# Mutating a minibinder against the Cohaesibacter Rap1a domain

An aspartate stands at the head of a largely hydrophobic stretch of helix, a negative charge beside a greasy surface. It belongs to our target, a Rap1a immunity protein domain-containing protein from Cohaesibacter, and the sequence used may be just one domain of it. Nothing here is measured: every structure and every effect is a prediction.

Target sequence: MLYAIALLFWLFHGEPSVAFEPKGFTGEKFLGACLSDDPLQQRACNDYFSAVIQSYKMGGGVVYVQTHARIEDEKERSRAIWEALQVCHGAAFNPKEAQSDVIKHLQQNPSMQRSSADLMIIVSLMEMFPCN

Starting 77-residue minibinder: NKRIPVSPEFIDSLQEILEKFAEFLKNEMGLSNDQVARIIQYLKFLFLRVGYKSGISIESLEIINDRFDDLIEKYRQ

The predicted pose of the binder on its target:
Amino acid sequence: MLYAIALLFWLFHGEPSVAFEPKGFTGEKFLGACLSDDPLQQRACNDYFSAVIQSYKMGGGVVYVQTHARIEDEKERSRAIWEALQVCHGAAFNPKEAQSDVIKHLQQNPSMQRSSADLMIIVSLMEMFPCN
Amino acid sequence: NKRIPVSPEFIDSLQEILEKFAEFLKNEMGLSNDQVARIIQYLKFLFLRVGYKSGISIESLEIINDRFDDLIEKYRQ
């Protein structure tokens, strides 16, 4: 009971993080936006990646509340959240570096580009930063 | 390395359960449409993570992802 109440409270007092794109927004379309010279496409790439990352991180925050004592240090808390999400990227998550790495990963794995962009972003992160 | 597809029956059942859950959040808990959409998107990523780690095929995960996105879009309109 308390965990369900805490979950709902945390979700509604956290950052809004709903990523939205029309159906058919694939890894290929995401990659095309990220590699474009058009500043509007570059902003779309950055905003979309950020929104997906925030949505995924919110789920880790829930697991963190259920399984860990409160960690006061923000960097350590962020790392613990990402580890709960099966993304072990080291001492601190760097969103720009992660975005660049995901773009490279999609370029190196053309078969992933047919799938939805948000799914491929989280799969790429888990493949690139596995936890033992 | 071989990933496992999930049945269409499972996917349809999941969609029905999610639709009922979203209606519960809206009608019984009185949440706004945006709040319902946020919760469903959170559940989507939890489900996709567990499914990927459990060996579910990417093709099946894509179908599941689409069903979640359809429901999310319904509430974001």

Each variant is built on the incumbent, the best design so far, and compared with it. Residues belong to the binder unless marked as the target's.

## 1. L46→F

L46 lies in helix 2. The starting design has no reliable pose, so the leucine has no contacts to assign. Honestly, the L46→F mutant looks like a large improvement in predicted binding, and it becomes the incumbent.

The binder now settles into place, with F46 against target V63. The broader ring probably covers this hydrophobic spot better than leucine can.

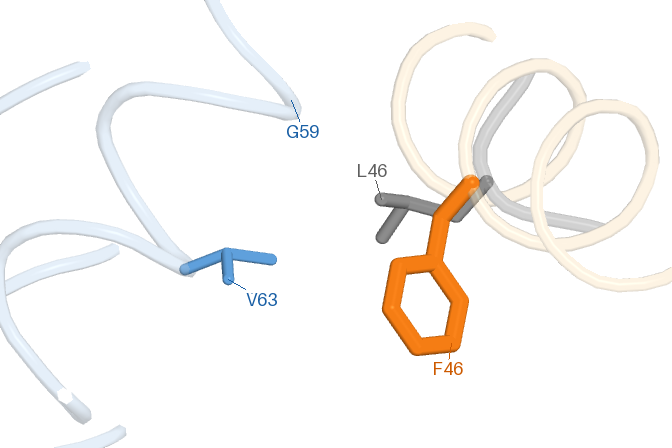
L46→F near target G59 and V63, with the old side chain gray, the new one orange and target residues blue. Each close-up shows one of several predicted models, with close polar atoms joined by dashes; only those that persist from model to model count as bonds in the text.

## 2. F45→L and V50→M

Both positions are in helix 2. F45 nestles among target V52, S55, Y56, D118 and I122, while V50 has no stable partner. For this variant, the interface with the target is predicted to bind far worse.

No dependable pose remains. This incumbent may rely on the ring at 45, though the two mutations are not separated here.

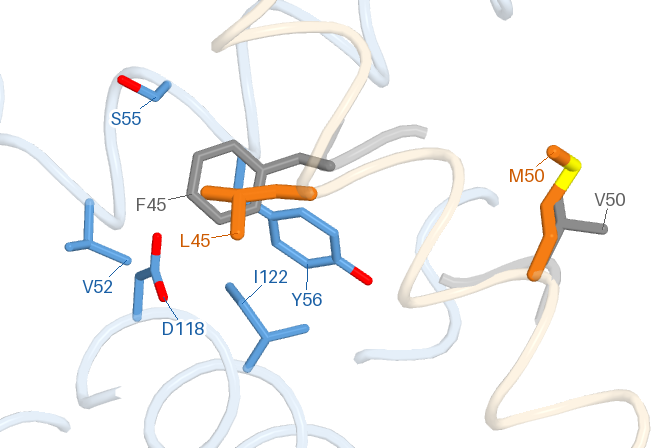
F45→L and V50→M with target V52, S55, Y56, D118 and I122.

## 3. Y42→I and N65→S

Y42, in helix 2, rests on target S55 and M58. N65, in helix 3, hydrogen-bonds to target S116 and D118. The variant behaves in the model as a badly compromised binder.

Its placement becomes uncertain. Serine may be too short to reach the asparagine's partners, but the change at 42 could also contribute.

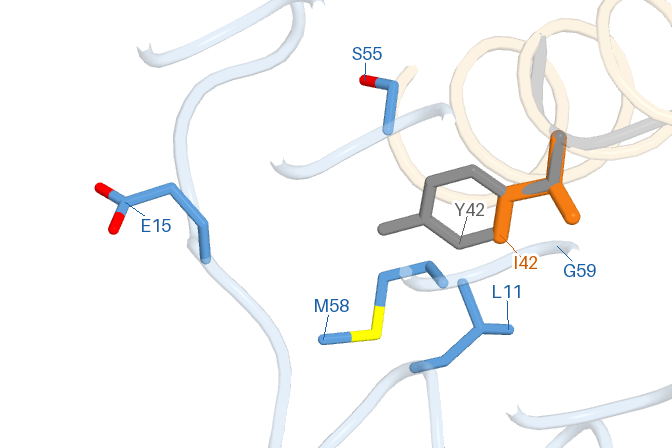
Y42→I, laid onto the earlier design's pose, with target L11, E15, S55, M58 and G59.

## 4. Q41→F and Y42→I

Q41, in helix 2, touches target V18 and hydrogen-bonds to the backbone of target A19. Its neighbor Y42 sits on target S55 and M58. This mutant looks like a long step backward in predicted binding.

The model cannot place it with confidence. Neither new side chain can hydrogen-bond, which may matter in this incumbent, but the blame cannot be divided.

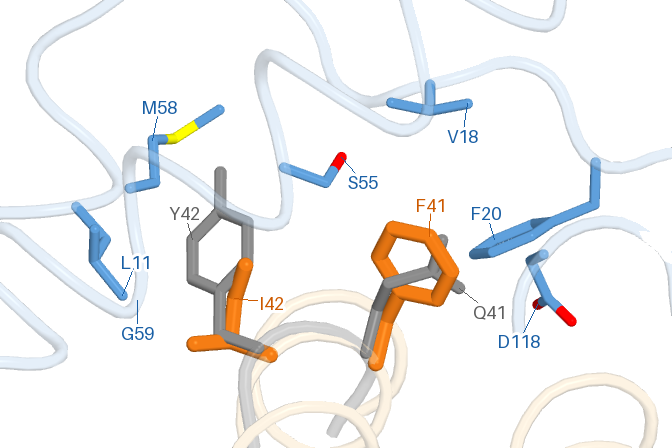
Q41→F and Y42→I with target L11, V18, F20, S55, M58, G59 and D118.

## 5. Y42→I and F45→L

These rings lie one turn apart, Y42 on target S55 and M58, and F45 on target V52, S55, Y56, D118 and I122. With both replaced, the interface is expected to bind much more weakly.

Again there is no settled pose. Shrinking two adjacent rings may remove more packing than this incumbent can spare.

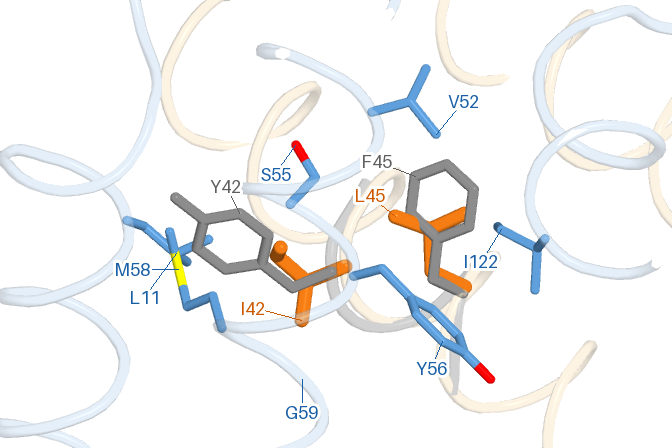
Y42→I and F45→L with target L11, V52, S55, Y56, M58, G59 and I122.

## 6. D70→Y

D70, in helix 3, forms a salt bridge with target K23. Variant D70→Y behaves as a severely weakened binder in the prediction.

This single mutation is enough to unsettle the pose. Tyrosine offers the lysine no countercharge, so the salt bridge probably helps hold helix 3 in position.

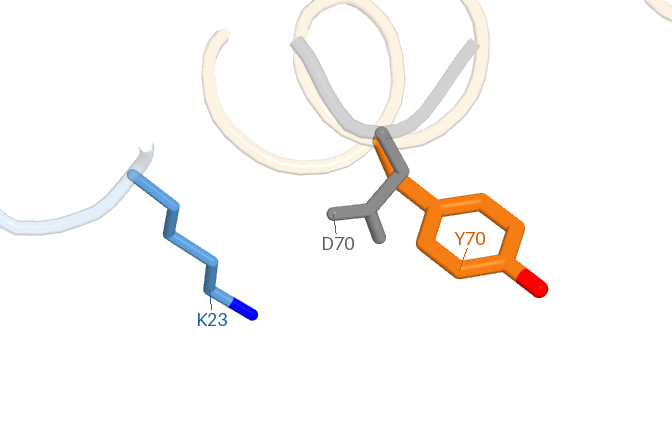
D70→Y beside target K23.

## 7. F45→L

This time only F45 changes, with its contacts to target V52, S55, Y56, D118 and I122. The F45→L mutant looks like a major setback for computed binding.

The pose dissolves, so this mutation alone could account for variants 2 and 5. In the present background, leucine apparently cannot stand in for the larger ring.

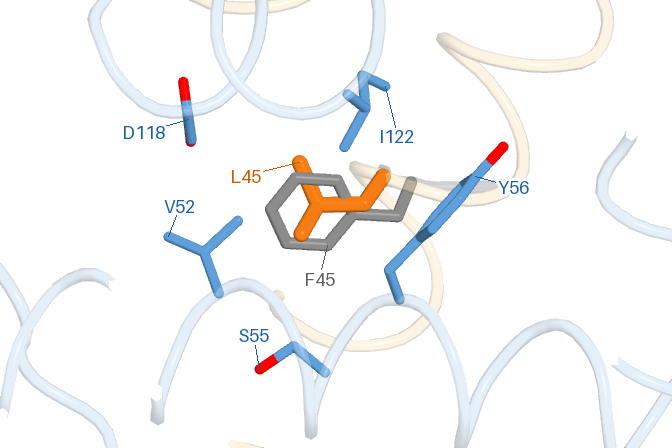
F45→L with target V52, S55, Y56, D118 and I122.

## 8. R38→K

R38, in helix 2, hydrogen-bonds to the backbone of target L11 and leans on target V18. For the R38→K variant, the modelled interface binds worse.

K38 still touches target V18, but its hydrogen bond goes to the backbone of target P16. The charge is unchanged, so arginine's longer reach may be what suits this particular pose.

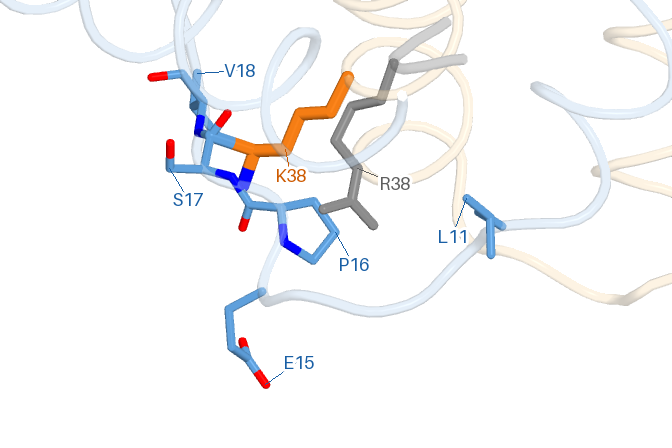
R38→K with target L11, E15, P16, S17 and V18.

## 9. L61→I and R76→K

In helix 3, L61 lies against target L119, and R76 only grazes target V18 and F20. The variant comes out as a far poorer predicted binder.

I61 keeps target L119, K76 meets target F20, and E62 gains contact with target L119. However, K53 leaves target M126, and N65 loses its hydrogen bonds to target S116 and D118. Two conservative swaps seem to shift the helix enough to break polar contacts elsewhere.

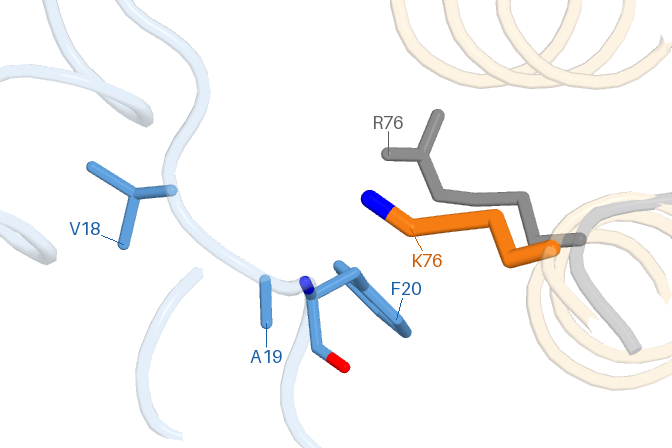
R76→K with target V18, A19 and F20.

## 10. Y52→E

Y52, in helix 2, covers target V123 and M126 and hydrogen-bonds to target E127. Honestly, the Y52→E mutant looks like a big step backward in predicted affinity.

No trustworthy pose survives. Glutamate removes the ring from a hydrophobic patch and brings a negative charge toward target E127, and both effects are likely to hurt.

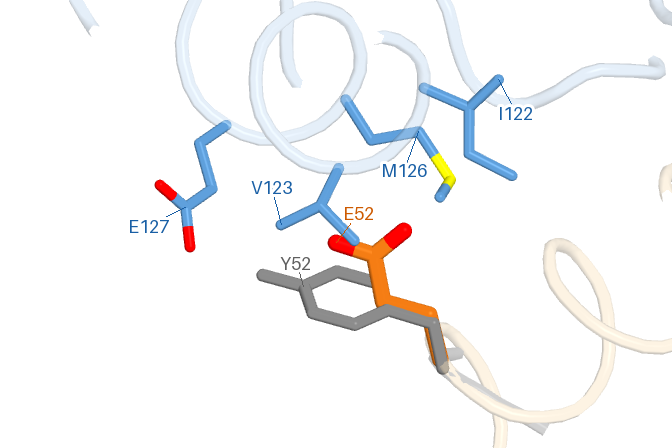
Y52→E, laid onto the earlier design's pose, with target I122, V123, M126 and E127.

## 11. R49→G and I63→E

R49, in helix 2, lies across target Y56, L85 and Q86 and hydrogen-bonds to the backbone of target A84. I63, in helix 3, has no lasting target contact. For this variant, the interface is predicted to bind better, and it takes over as the incumbent.

G49 merely brushes target Y56 and M126, and E63 also lacks a steady partner. I58 gains target M120, while K53 loses target M126 and N65 its bond to target S116. The contacts do not readily explain the gain. Removing the bulky arginine may let the binder reseat, but neither mutation is tested alone.

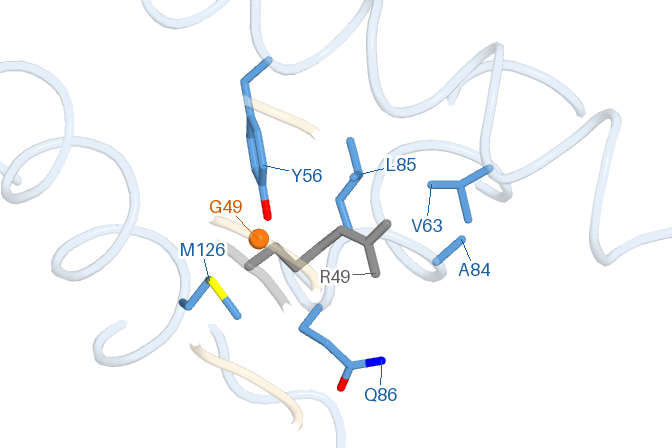
R49→G with target Y56, V63, A84, L85, Q86 and M126.

## 12. Y42→F and L48→Q

Y42 now touches target W10, G14, S55 and M58 and hydrogen-bonds to the backbone of target E15. L48, also in helix 2, meets target L119. The variant behaves computationally as a heavily compromised binder.

F42 retains only target M58, and N65 loses its bond to target D118. Q48 still reaches target L119, but a polar amide is a poor match for leucine. That mismatch, the missing hydroxyl at 42, or both could be responsible.

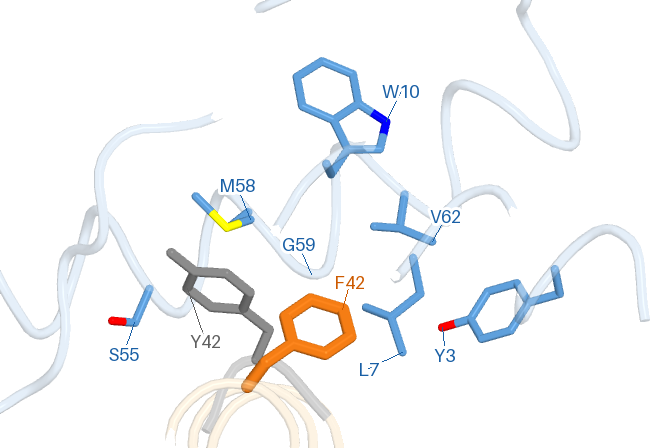
Y42→F with target Y3, L7, W10, S55, M58, G59 and V62.

## 13. F45→Y and Y52→A

F45 still sits among target V52, S55, Y56, D118 and I122. Y52 spans target V123, M126 and E127, hydrogen-bonding to the last. This mutant looks like a steep drop in expected binding.

Y45 gives up target V52 but hydrogen-bonds to target D118, and N65 regains target S116. A52 reaches only target M126. Given variant 10, the loss of Y52 is the likelier cause, though the hydroxyl at 45 is not cleared.

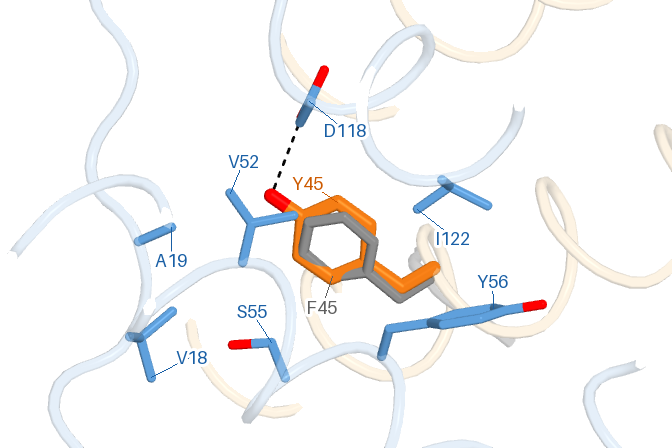
F45→Y with target V18, A19, V52, S55, Y56, D118 and I122.

## 14. F45→L and V50→M

The pair from variant 2 returns on an incumbent carrying G49 and E63. F45 has the same five partners, and V50 still has none. For this variant, the computed interface binds better, making it the new incumbent.

L45 holds target S55, Y56, D118 and I122, losing only target V52. M50 and F46 both pick up target L85, and N65 bonds to target S116 again. R49 once lay on that target leucine, so its removal plausibly opens room for new hydrophobic packing that makes the ring at 45 dispensable. The same mutations can have opposite effects in different backgrounds.

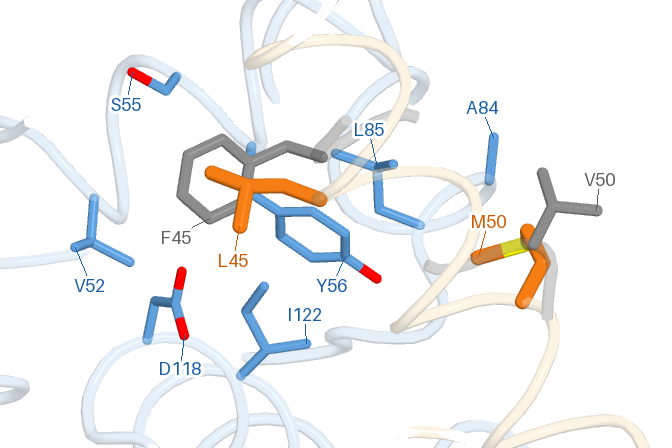
F45→L and V50→M with target V52, S55, Y56, A84, L85, D118 and I122.

## 15. R38→K and Y42→I

R38 now just skims target P16, S17 and F20, and Y42 rests on target S55 and M58. The variant behaves as a predicted binder equivalent to the incumbent, which stays.

K38 contacts target F12, V18 and F20. I42 keeps both of the tyrosine's partners and adds target L8 and V18. Isoleucine seems adequate in this background, although the extra contacts bring no net gain.

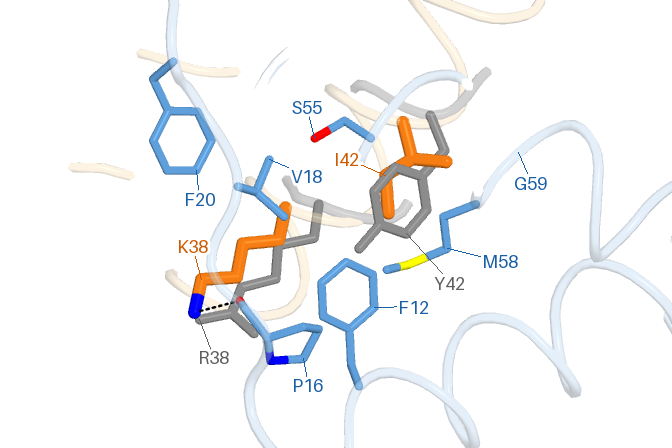
R38→K and Y42→I with target F12, P16, V18, F20, S55, M58 and G59.

## 16. M29→E and Q41→F

M29, in helix 1, touches target I5, and Q41 lies against target F20. Honestly, this mutant looks like a wash for predicted binding, so it is not kept.

E29 meets target L8 instead, and F41 spreads over target V18, F20 and S55. Both positions may be tolerant, or better packing at 41 may offset a charge placed beside a hydrophobic residue.

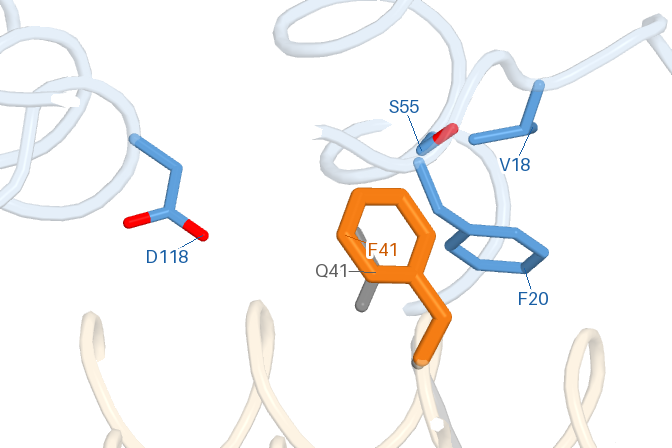
Q41→F with target V18, F20, S55 and D118.

## 17. Y42→I and L43→A

Y42 sits on target S55 and M58, while L43, next along helix 2, makes no consistent target contact. For this variant, the modelled interface binds about the same, and the incumbent stands.

I42 preserves both contacts, and A43 stays out of the interface. Together with variant 15, this suggests that position 42 no longer needs a ring.

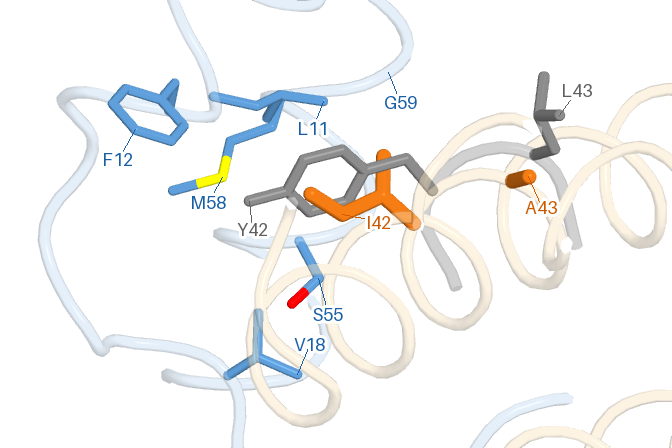
Y42→I and L43→A with target L11, F12, V18, S55, M58 and G59.

## 18. Y42→M and L61→H

Y42 contacts target S55 and M58, and L61 contacts target L119. The variant behaves as a greatly impaired binder in the model.

It has no reliable pose. Since this incumbent tolerates isoleucine at 42, suspicion falls on the polar histidine facing target L119, although methionine is not tested separately.

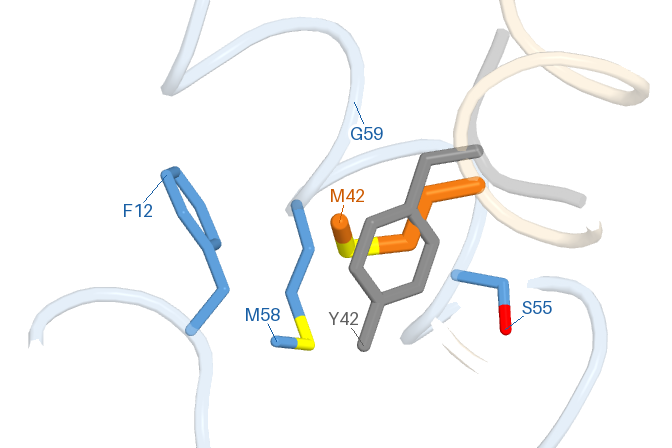
Y42→M with target F12, S55, M58 and G59.

## 19. R38→K

R38, in glancing contact with target P16, S17 and F20, now changes alone. The R38→K mutant looks about even with the incumbent in predicted binding and does not replace it.

K38 settles on target V18. Unlike in variant 8, the arginine has no backbone hydrogen bond to lose, which probably explains why the swap is now harmless.

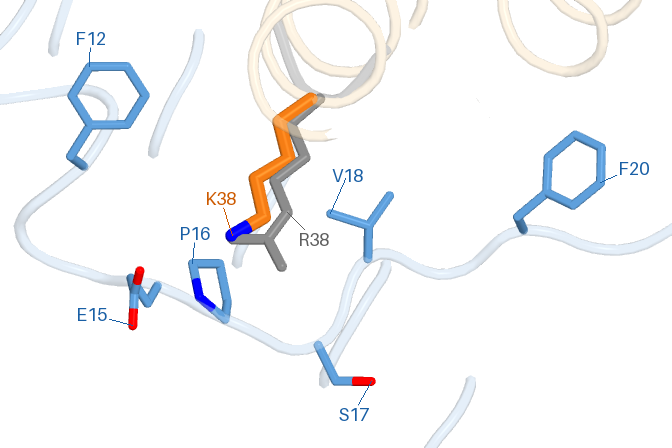
R38→K with target F12, E15, P16, S17, V18 and F20.

## The best design and what the target wants

Variant 14 is the best overall, carrying F45→L, L46→F, R49→G, V50→M and I63→E. It has a confident modelled interface and is predicted to bind far better than the start.

Final sequence: NKRIPVSPEFIDSLQEILEKFAEFLKNEMGLSNDQVARIIQYLKLFFLGMGYKSGISIESLEEINDRFDDLIEKYRQ

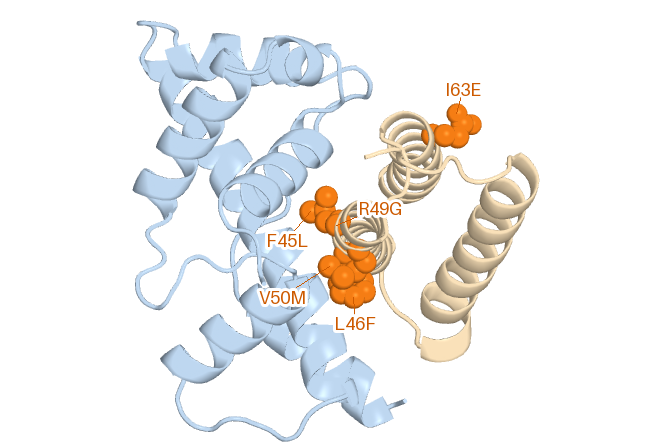
The final complex, with the target pale blue, the binder pale orange and side chains that differ from the start as orange spheres.

The predictions favor a hydrophobic face on helix 2. Phenylalanine at 46 covers target V63 and L85, and methionine at 50 joins it on the latter. Position 45 fills the space by target Y56 and I122, where leucine serves only in the design that also has G49, M50 and E63. Tyrosine suits 52, offering a ring to target V123 and M126 and a hydrogen bond to target E127. Leucines at 48 and 61 appear to suit target L119, with I58 on target M120.

Polar contacts border this core. The models favor keeping the acid at 70 opposite target K23, and they retain K44 and N65 at target D118, with N65 and E62 bonding to target S116. Position 38 accepts arginine or lysine in the final background, and 42 accepts tyrosine or, in the pairs tried, isoleucine.

The predictions argue against an acid at 52, against tyrosine in place of the acid at 70 and, less certainly, against alanine at 52 or polar side chains facing target L119. They also warn against carrying a verdict from one background to another, as positions 38, 42 and 45 all show.